# Mutating an antibody Fv against UPF0386 protein Oant_1614

Target, UPF0386 protein Oant_1614: MNISRMEQRVLHVLAQGGYIRHQREDGHICEIECFTREGYLLSDCTMAVFQQLRRKRLIESRMGSPYRISFKGRENVRAQLNNR

Starting Fv, numbered sequentially along each chain: VH: EVQLQESGPSLVKPSQTLSLTCSVTGDPDTDDYWSWIRKFPGNKLEYMGYINFDGYTDYHPSLKSRISITRDTSKNQYYLQLNSVTTEDTATYYCASGLIAVWGAGTTVTVSS VL: DIVLTQSPATLSVTPGDSVSLSCRASQSVSNYLHWYQQKSHESPRLLIKYASTLASGIPSRFSGSGSGTDFTLSINSVETEDFGMYFCQQDERPPYTFGGGTKLEIK

In silico complex, binder last:
Amino acid sequence: MNISRMEQRVLHVLAQGGYIRHQREDGHICEIECFTREGYLLSDCTMAVFQQLRRKRLIESRMGSPYRISFKGRENVRAQLNNR
Amino acid sequence: EVQLQESGPSLVKPSQTLSLTCSVTGDPDTDDYWSWIRKFPGNKLEYMGYINFDGYTDYHPSLKSRISITRDTSKNQYYLQLNSVTTEDTATYYCASGLIAVWGAGTTVTVSS
Amino acid sequence: DIVLTQSPATLSVTPGDSVSLSCRASQSVSNYLHWYQQKSHESPRLLIKYASTLASGIPSRFSGSGSGTDFTLSINSVETEDFGMYFCQQDERPPYTFGGGTKLEIK
Repeated sequence: MNISRMEQRVLHVLAQGGYIRHQREDGHICEIECFTREGYLLSDCTMAVFQQLRRKRLIESRMGSPYRISFKGRENVRAQLNNR
Repeated sequence: EVQLQESGPSLVKPSQTLSLTCSVTGDPDTDDYWSWIRKFPGNKLEYMGYINFDGYTDYHPSLKSRISITRDTSKNQYYLQLNSVTTEDTATYYCASGLIAVWGAGTTVTVSS
Repeated sequence: DIVLTQSPATLSVTPGDSVSLSCRASQSVSNYLHWYQQKSHESPRLLIKYASTLASGIPSRFSGSGSGTDFTLSINSVETEDFGMYFCQQDERPPYTFGGGTKLEIK
């Protein structure tokens, strides 16, 4: 799977308990904010990065909650930690 | 707020295809996932599978050869097809949104000769 | 497959009692454990998501705790509308599974 450096940074933040809040207008996601587990804003998480992670199914929203890392995303992070 | 309503036949003969529709009203894009779940006689719940916002599907392995979940986003409708049914497929079928957050009313399907 | 074992199977109580329902997973599900209520002739209703987060519109007498393999749903001062079935459900990994349920009934 091809993941940019910015996508990797966001994914690792989410793997450690971070989350992405979102706002919708007319069914479209119009704003997002990515937070560390401690609640600090990660400005590197642009709409473009968010949409790529979502398209790749590395992040997900379930149960009316903010976006979090998916099972596939957690597997991707584990594979990258083993990368040589 | 999202509301879901299942529709389809209440009686299907063995070897036929069970086809159900989930009609969604309210805010249909609140979450990424739309699921089908069934409840057998005896209160056992089985998660059947989902379709996500981009059309990707994931199915319970025991159903993978017979199940199809599809959607028509212009109608806010989600569909379940279950091929080659047997009496063991007799259940109440539910659709759900937010993966398994908001449930439809359920529709009881009996598979019988 | 991750098996969820709920206990007790039936819990008979008087309104006003406080109760705890157990759900135990055969493998860790982290906090990907959710609780549902199903009353007679109704569809399931989400009560608790992610082990401990109260779902929208659910009374504060409901609470959830646990992580990993052992989870508890607590109801502080049971009310008459609380009688029914309670299910736990995991979505940490496919196939997603439900527990067998606990019936909460009037004594």

All structures and binding effects described here were computed, and none is an experimental finding.

## VH Ala101→Tyr

VH Ala101, in CDR-H3, packed against target Met63. With tyrosine there, the design ranked far lower than the starting Fv. No reliable pose emerged, so contacts could not explain why the ring failed in this sequence.

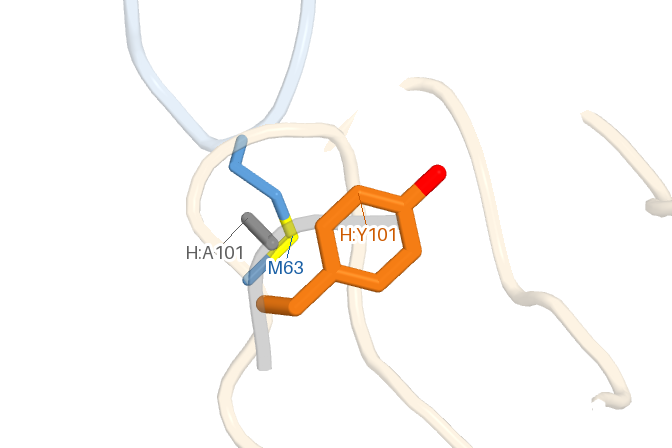
VH Ala101→Tyr beside target Met63, with the old side chain gray, the new one orange and the target blue. In every panel, a dashed line is a polar contact in that particular model; the discussion ignores those that don't recur across predictions.

## VH Thr30→Gln

VH Thr30, in CDR-H1, grazed target His22 and Arg24. The ranking hardly moved, and the starting Fv remained the running best. Glutamine packed on Arg24 and made a backbone hydrogen bond to it, but VH Ile100 lost contact with target Met63, perhaps cancelling the gain.

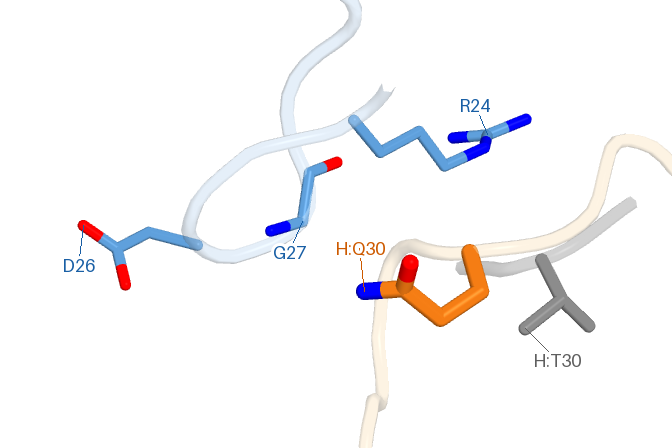
VH Thr30→Gln with target Arg24, Asp26 and Gly27.

## VH Tyr56→Trp + VL Tyr50→Asn

VH Tyr56 (CDR-H2) lay against target Arg57, while VL Tyr50 (CDR-L2) brushed target Arg62, Met63 and Ser65. This design was a much poorer predicted binder. It had no dependable pose, and neither the enlarged ring nor the removed one could be blamed alone.

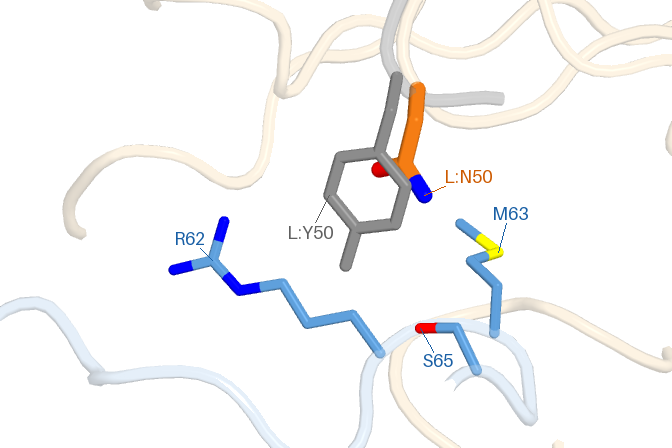
VL Tyr50→Asn with target Arg62, Met63 and Ser65.

## VH Leu99→Phe + VL Val29→Ile

VH Leu99 (CDR-H3) packed on target Arg62; VL Val29 (CDR-L1) had no steady target contact. The modelled interface improved, making this the running best. Phe99 reached both Arg62 and Met63, although VH Ile100 stopped packing on Met63 and VL Asp91 on Arg62. Ile29 stayed clear of the target, so the broad aromatic face was the likelier, though unproven, contributor.

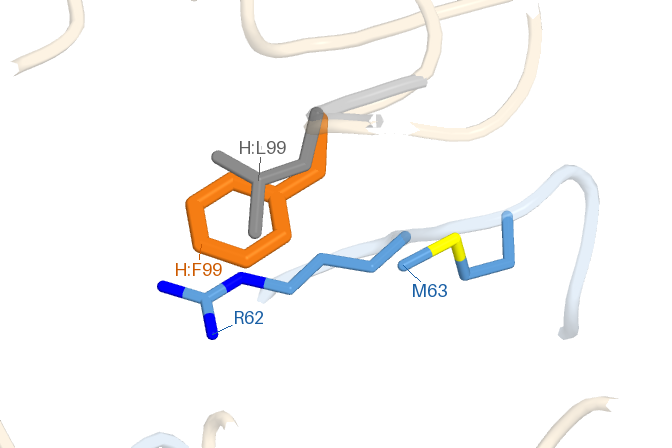
VH Leu99→Phe with target Arg62 and Met63.

## VH Asp32→Ile + VH Gly98→Lys

VH Asp32 (CDR-H1) formed salt bridges with target Arg24 and Arg54, and packed on and hydrogen-bonded to target Tyr67. VH Gly98 (CDR-H3) shared a backbone hydrogen bond with target Met63. The pair underperformed badly in silico. No credible pose remained; lost charge pairing or crowding near Met63 could have been responsible.

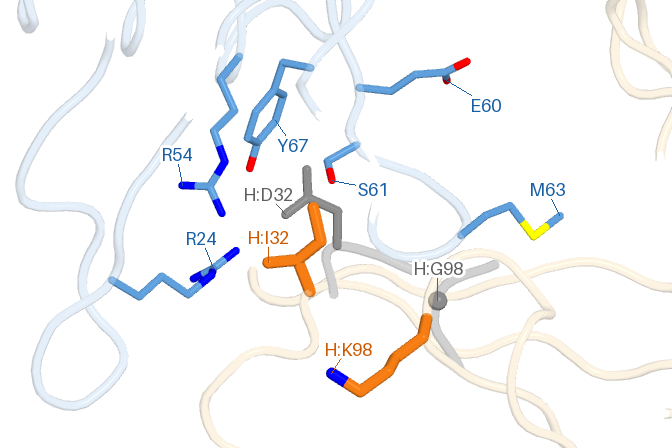
VH Asp32→Ile + VH Gly98→Lys overlaid on the earlier pose, with target Arg24, Arg54, Met63 and Tyr67.

## VH Gly98→Glu

Here VH Gly98, the backbone partner of target Met63, changed alone. The design ranked far lower and had no reliable pose. Since even an acid failed on this arginine-rich surface, the close backbone approach probably depended on glycine's small size or flexibility.

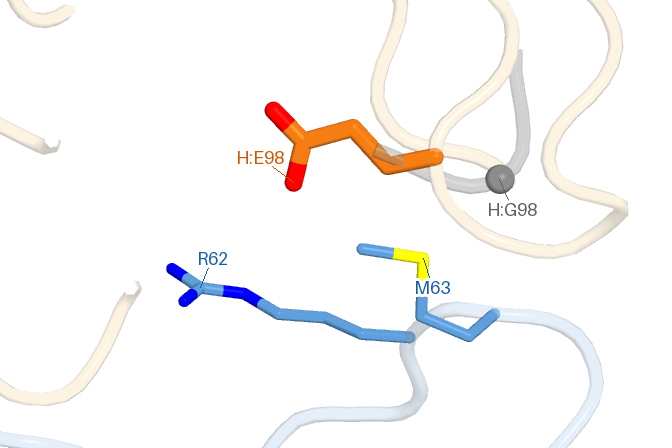
VH Gly98→Glu overlaid on the earlier pose, with target Arg62 and Met63.

## VH Asp31→Phe + VH Asn52→Arg

VH Asp31 (CDR-H1) skimmed target Arg24 and Gly64, and VH Asn52 (CDR-H2) skimmed target Arg57. The result was a better predicted binder and became the running best. Arg52 hydrogen-bonded to the backbone of target Arg54 and packed on Arg57, while VH Ile100 regained Met63. Phe31 only grazed Arg24. Arginine's reach plausibly mattered more, though the mutations were not separated.

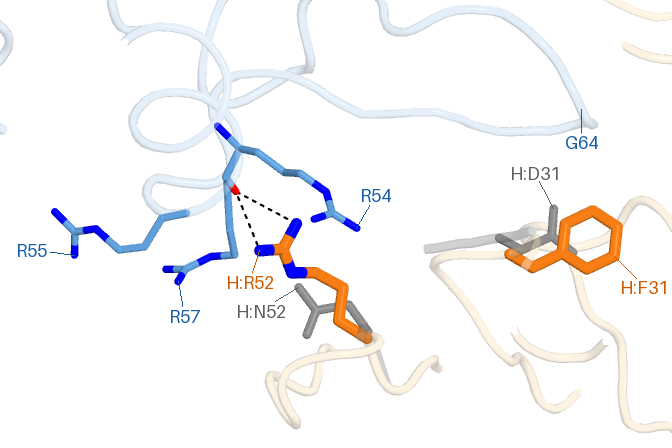
VH Asp31→Phe + VH Asn52→Arg with target Arg54, Arg55, Arg57 and Gly64.

## VL Tyr50→Lys + VL Tyr96→Asp

VL Tyr50 now packed on target Ser65 and Arg68, and VL Tyr96 (CDR-L3) hydrogen-bonded to target Arg62. The modelled interface deteriorated sharply. Asp96 formed a salt bridge with Arg62, but Lys50 held no steady contact, VH Tyr33 lost its packing on Arg62, and VH Phe99 lost Met63. The new charge pair apparently could not replace that packing.

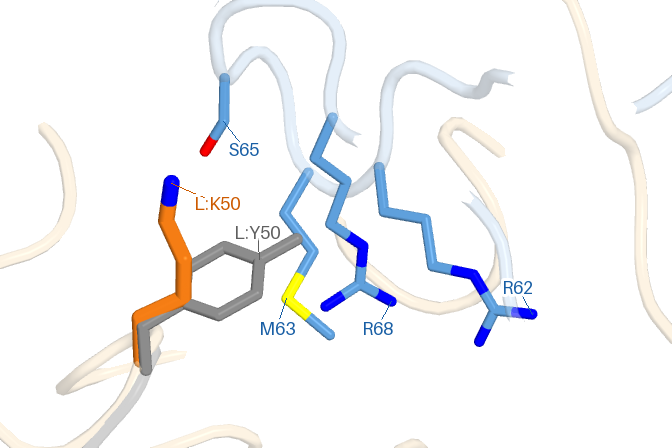
VL Tyr50→Lys with target Arg62, Met63, Ser65 and Arg68.

## VL Tyr32→Lys

VL Tyr32, in CDR-L1, both packed on and hydrogen-bonded to target Arg74. Lysine ranked far below the running best. No trustworthy pose was found, presumably because a flat, polar partner for arginine had given way to a like charge.

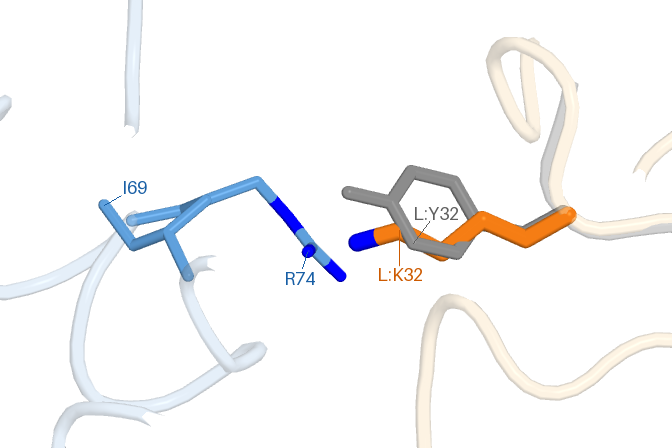
VL Tyr32→Lys overlaid on the earlier pose, with target Ile69 and Arg74.

## VH Arg52→Asn + VL Tyr32→Trp

VH Arg52 engaged target Arg54 and Arg57, and VL Tyr32 engaged target Arg74. This combination underperformed heavily in silico, without a settled pose. Asn52 had been compatible with earlier poses, which cast suspicion on the bulkier tryptophan without isolating its effect.

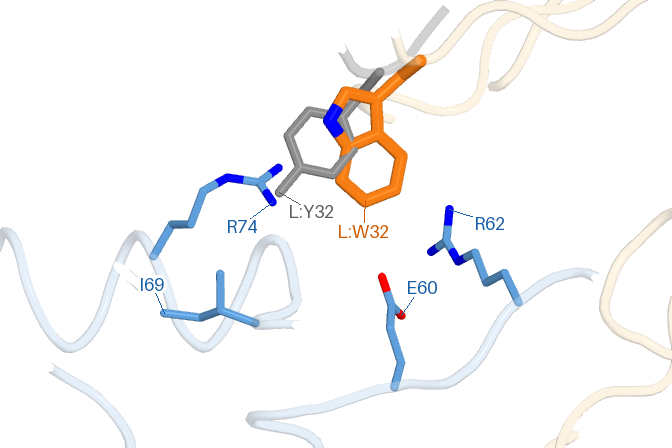
VL Tyr32→Trp with target Glu60, Arg62, Ile69 and Arg74.

## VL Tyr96→Arg

VL Tyr96 made a hydrogen bond to target Arg62. Arginine in its place gave a far poorer predicted binder. The pose was uncertain, but repulsion from Arg62 and loss of the ring were both reasonable explanations.

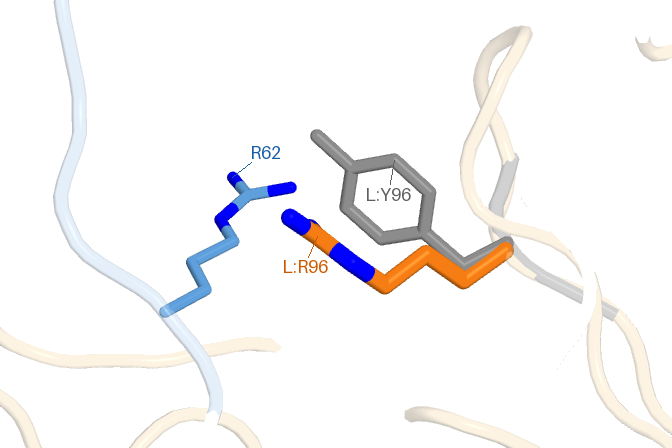
VL Tyr96→Arg overlaid on the earlier pose, with target Arg62.

## VH Ile100→Glu + VL Tyr32→Lys

VH Ile100 (CDR-H3) rested on target Met63, and VL Tyr32 on target Arg74. The design ranked much lower and lacked a reliable pose. Lys32 alone had already done as much, so little could be learned about Glu100.

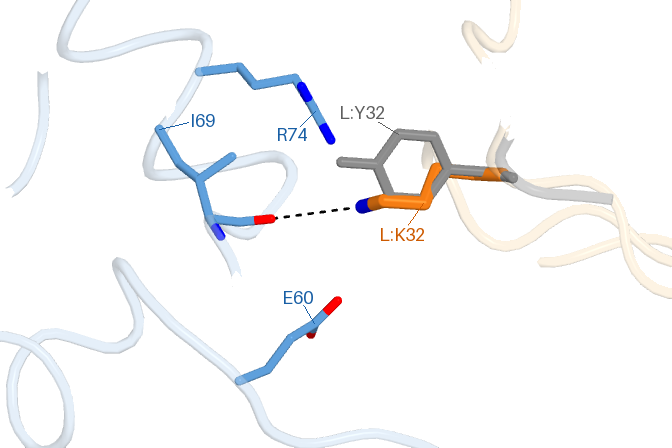
VL Tyr32→Lys with target Glu60, Ile69 and Arg74.

## VH Ala101→Tyr

VH Ala101 still packed on target Met63 when tyrosine was tried again. The design outperformed the running best in silico and replaced it. Tyr101 covered both Met63 and Gly64, probably burying more of that target loop. The same mutation had failed in the starting Fv, so its value depended on the intervening mutations, perhaps nearby VH Phe99.

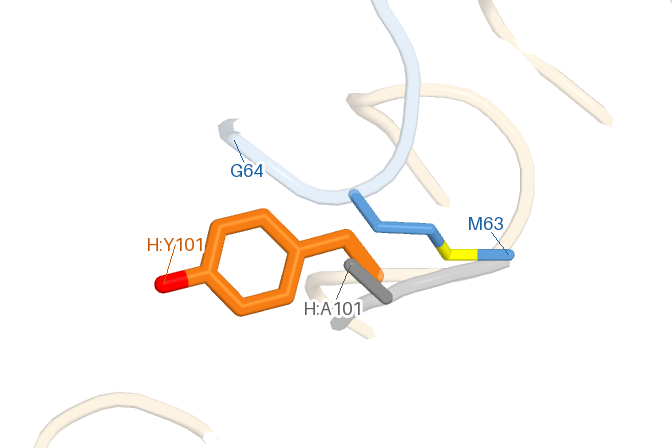
VH Ala101→Tyr with target Met63 and Gly64.

## VH Gly98→Lys + VH Ile100→Tyr

VH Gly98 kept its backbone bond to target Met63, which VH Ile100 now only brushed. The design ranked far lower. No dependable pose emerged, consistent with earlier replacements of Gly98, and the effect of Tyr100 stayed unresolved.

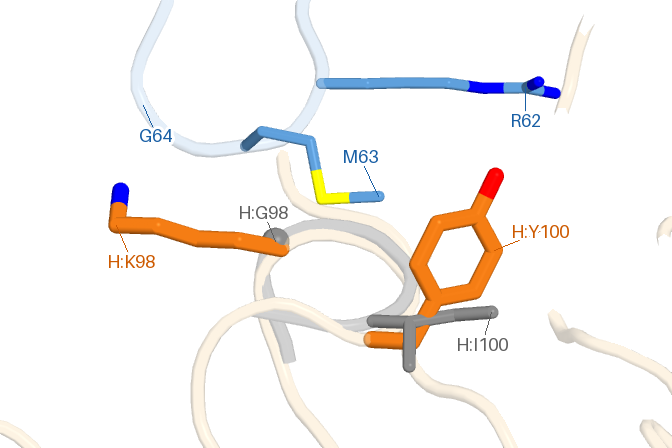
VH Gly98→Lys + VH Ile100→Tyr overlaid on the earlier pose, with target Arg62, Met63 and Gly64.

## VL Asn31→Asp

VL Asn31, in CDR-L1, made glancing contact with target Arg68. The modelled interface improved, and this design became the running best. Asp31 formed a salt bridge with Arg68. Being nearly the same shape as asparagine, it likely added attraction without disturbing the packing.

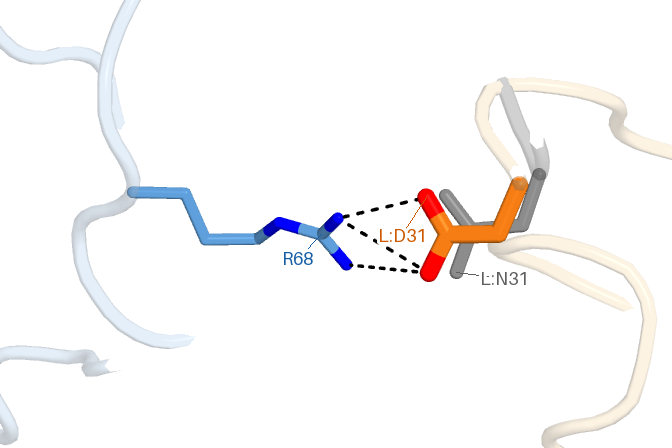
VL Asn31→Asp with target Arg68.

## VL Lys49→Arg

The framework residue VL Lys49 packed on target Met63 and hydrogen-bonded to its backbone and to target Ser65. Arginine ranked about level, leaving the running best unchanged. It bonded to the Met63 and Gly64 backbones and packed on Met63 and Ser65. VL Tyr50 gained packing on Ser65 while VL Leu46 lost Met63, suggesting an even trade.

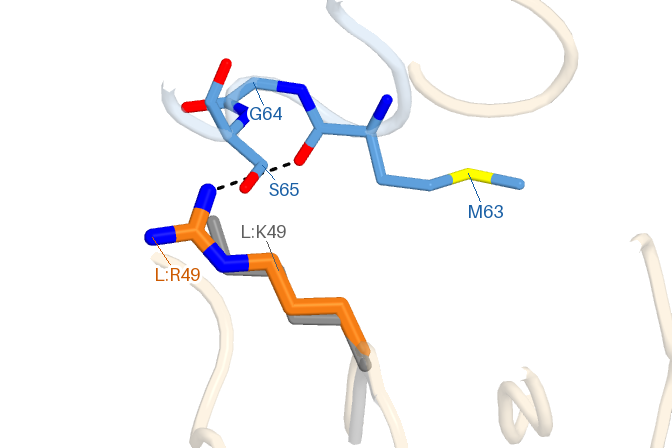
VL Lys49→Arg with target Met63, Gly64 and Ser65.

## VL Tyr32→Phe + VL Arg93→Val

VL Tyr32 packed on and hydrogen-bonded to target Arg74, while VL Arg93 (CDR-L3) lay against target Phe71. The design was a much poorer predicted binder. Phe32 kept the packing but lacked the bonding hydroxyl. Val93 and VL Pro94 both lost Phe71, and VL Glu92 lost its backbone bond to Arg74. These losses seemingly outweighed new hydrogen bonds from VH Tyr33 to target Glu60 and VL Asp91 to target Arg62.

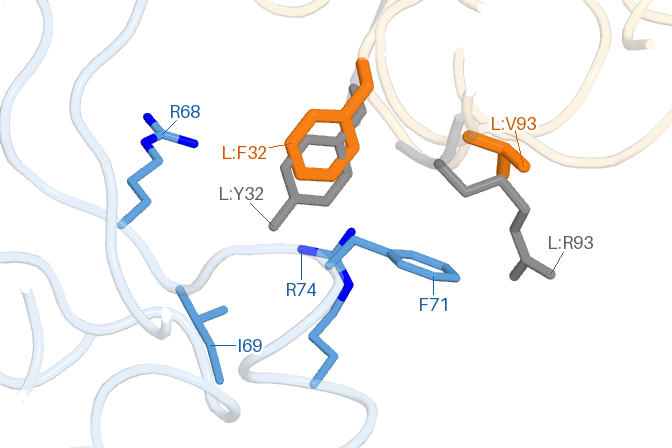
VL Tyr32→Phe + VL Arg93→Val with target Arg68, Ile69, Phe71 and Arg74.

## VH Gly98→Ser + VL Lys49→Thr

VH Gly98 and VL Lys49 each hydrogen-bonded to the backbone of target Met63. Changing both made the modelled interface deteriorate greatly. Ser98 merely grazed target Arg62 and Met63, and the shorter Thr49 bonded to Arg62 instead. VH Tyr33, Phe99 and Tyr101 lost packing on Arg62, Met63 and Gly64, respectively, suggesting that the target loop was no longer properly seated.

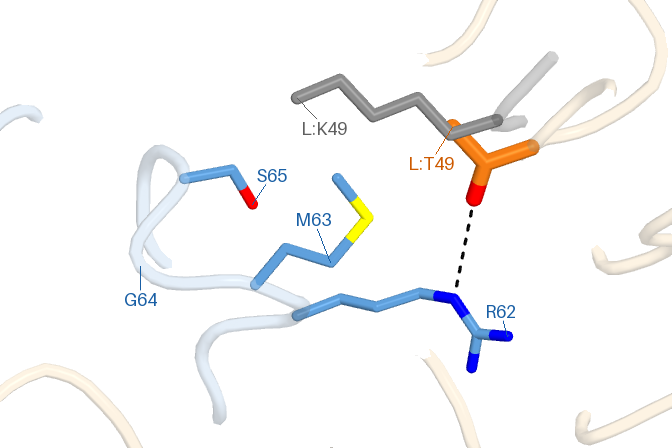
VL Lys49→Thr with target Arg62, Met63, Gly64 and Ser65.

## What the target wants from a binder

The best design carried VH Asp31→Phe + Asn52→Arg + Leu99→Phe + Ala101→Tyr and VL Val29→Ile + Asn31→Asp. It ranked far higher than the starting Fv, with a confidently predicted interface.

Final sequence: VH: EVQLQESGPSLVKPSQTLSLTCSVTGDPDTFDYWSWIRKFPGNKLEYMGYIRFDGYTDYHPSLKSRISITRDTSKNQYYLQLNSVTTEDTATYYCASGFIYVWGAGTTVTVSS VL: DIVLTQSPATLSVTPGDSVSLSCRASQSISDYLHWYQQKSHESPRLLIKYASTLASGIPSRFSGSGSGTDFTLSINSVETEDFGMYFCQQDERPPYTFGGGTKLEIK

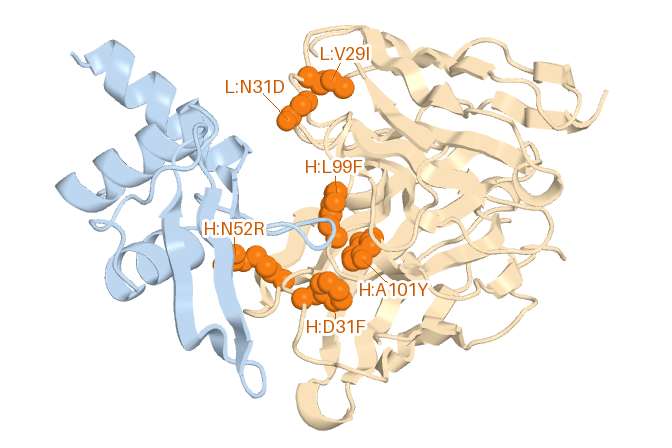
The final complex, with the target pale blue, the binder pale orange and mutated side chains as orange spheres.

The predictions favored a close fit around the target's Arg62–Ser65 loop: glycine at VH 98 for the backbone bond, aromatics at VH 99 and, in the right context, VH 101, and a long lysine or arginine at VL 49.

For the target's arginines, they favored acids and rings. Acids at VH 32, VL 31, VL 91 and VL 92 paired with Arg24/Arg54, Arg68, Arg62 and Arg74, respectively. Tyrosines at VH 33, VH 56, VL 32, VL 50 and VL 96 supplied packing or hydrogen bonds. Long side chains also featured, with VH Arg52 reaching the target Arg54 backbone and VL Arg93 lying on target Phe71.

The predictions argued against replacing VH Gly98, putting positive charge at VL 32 or VL 96, and giving up established aromatic packing for a salt bridge.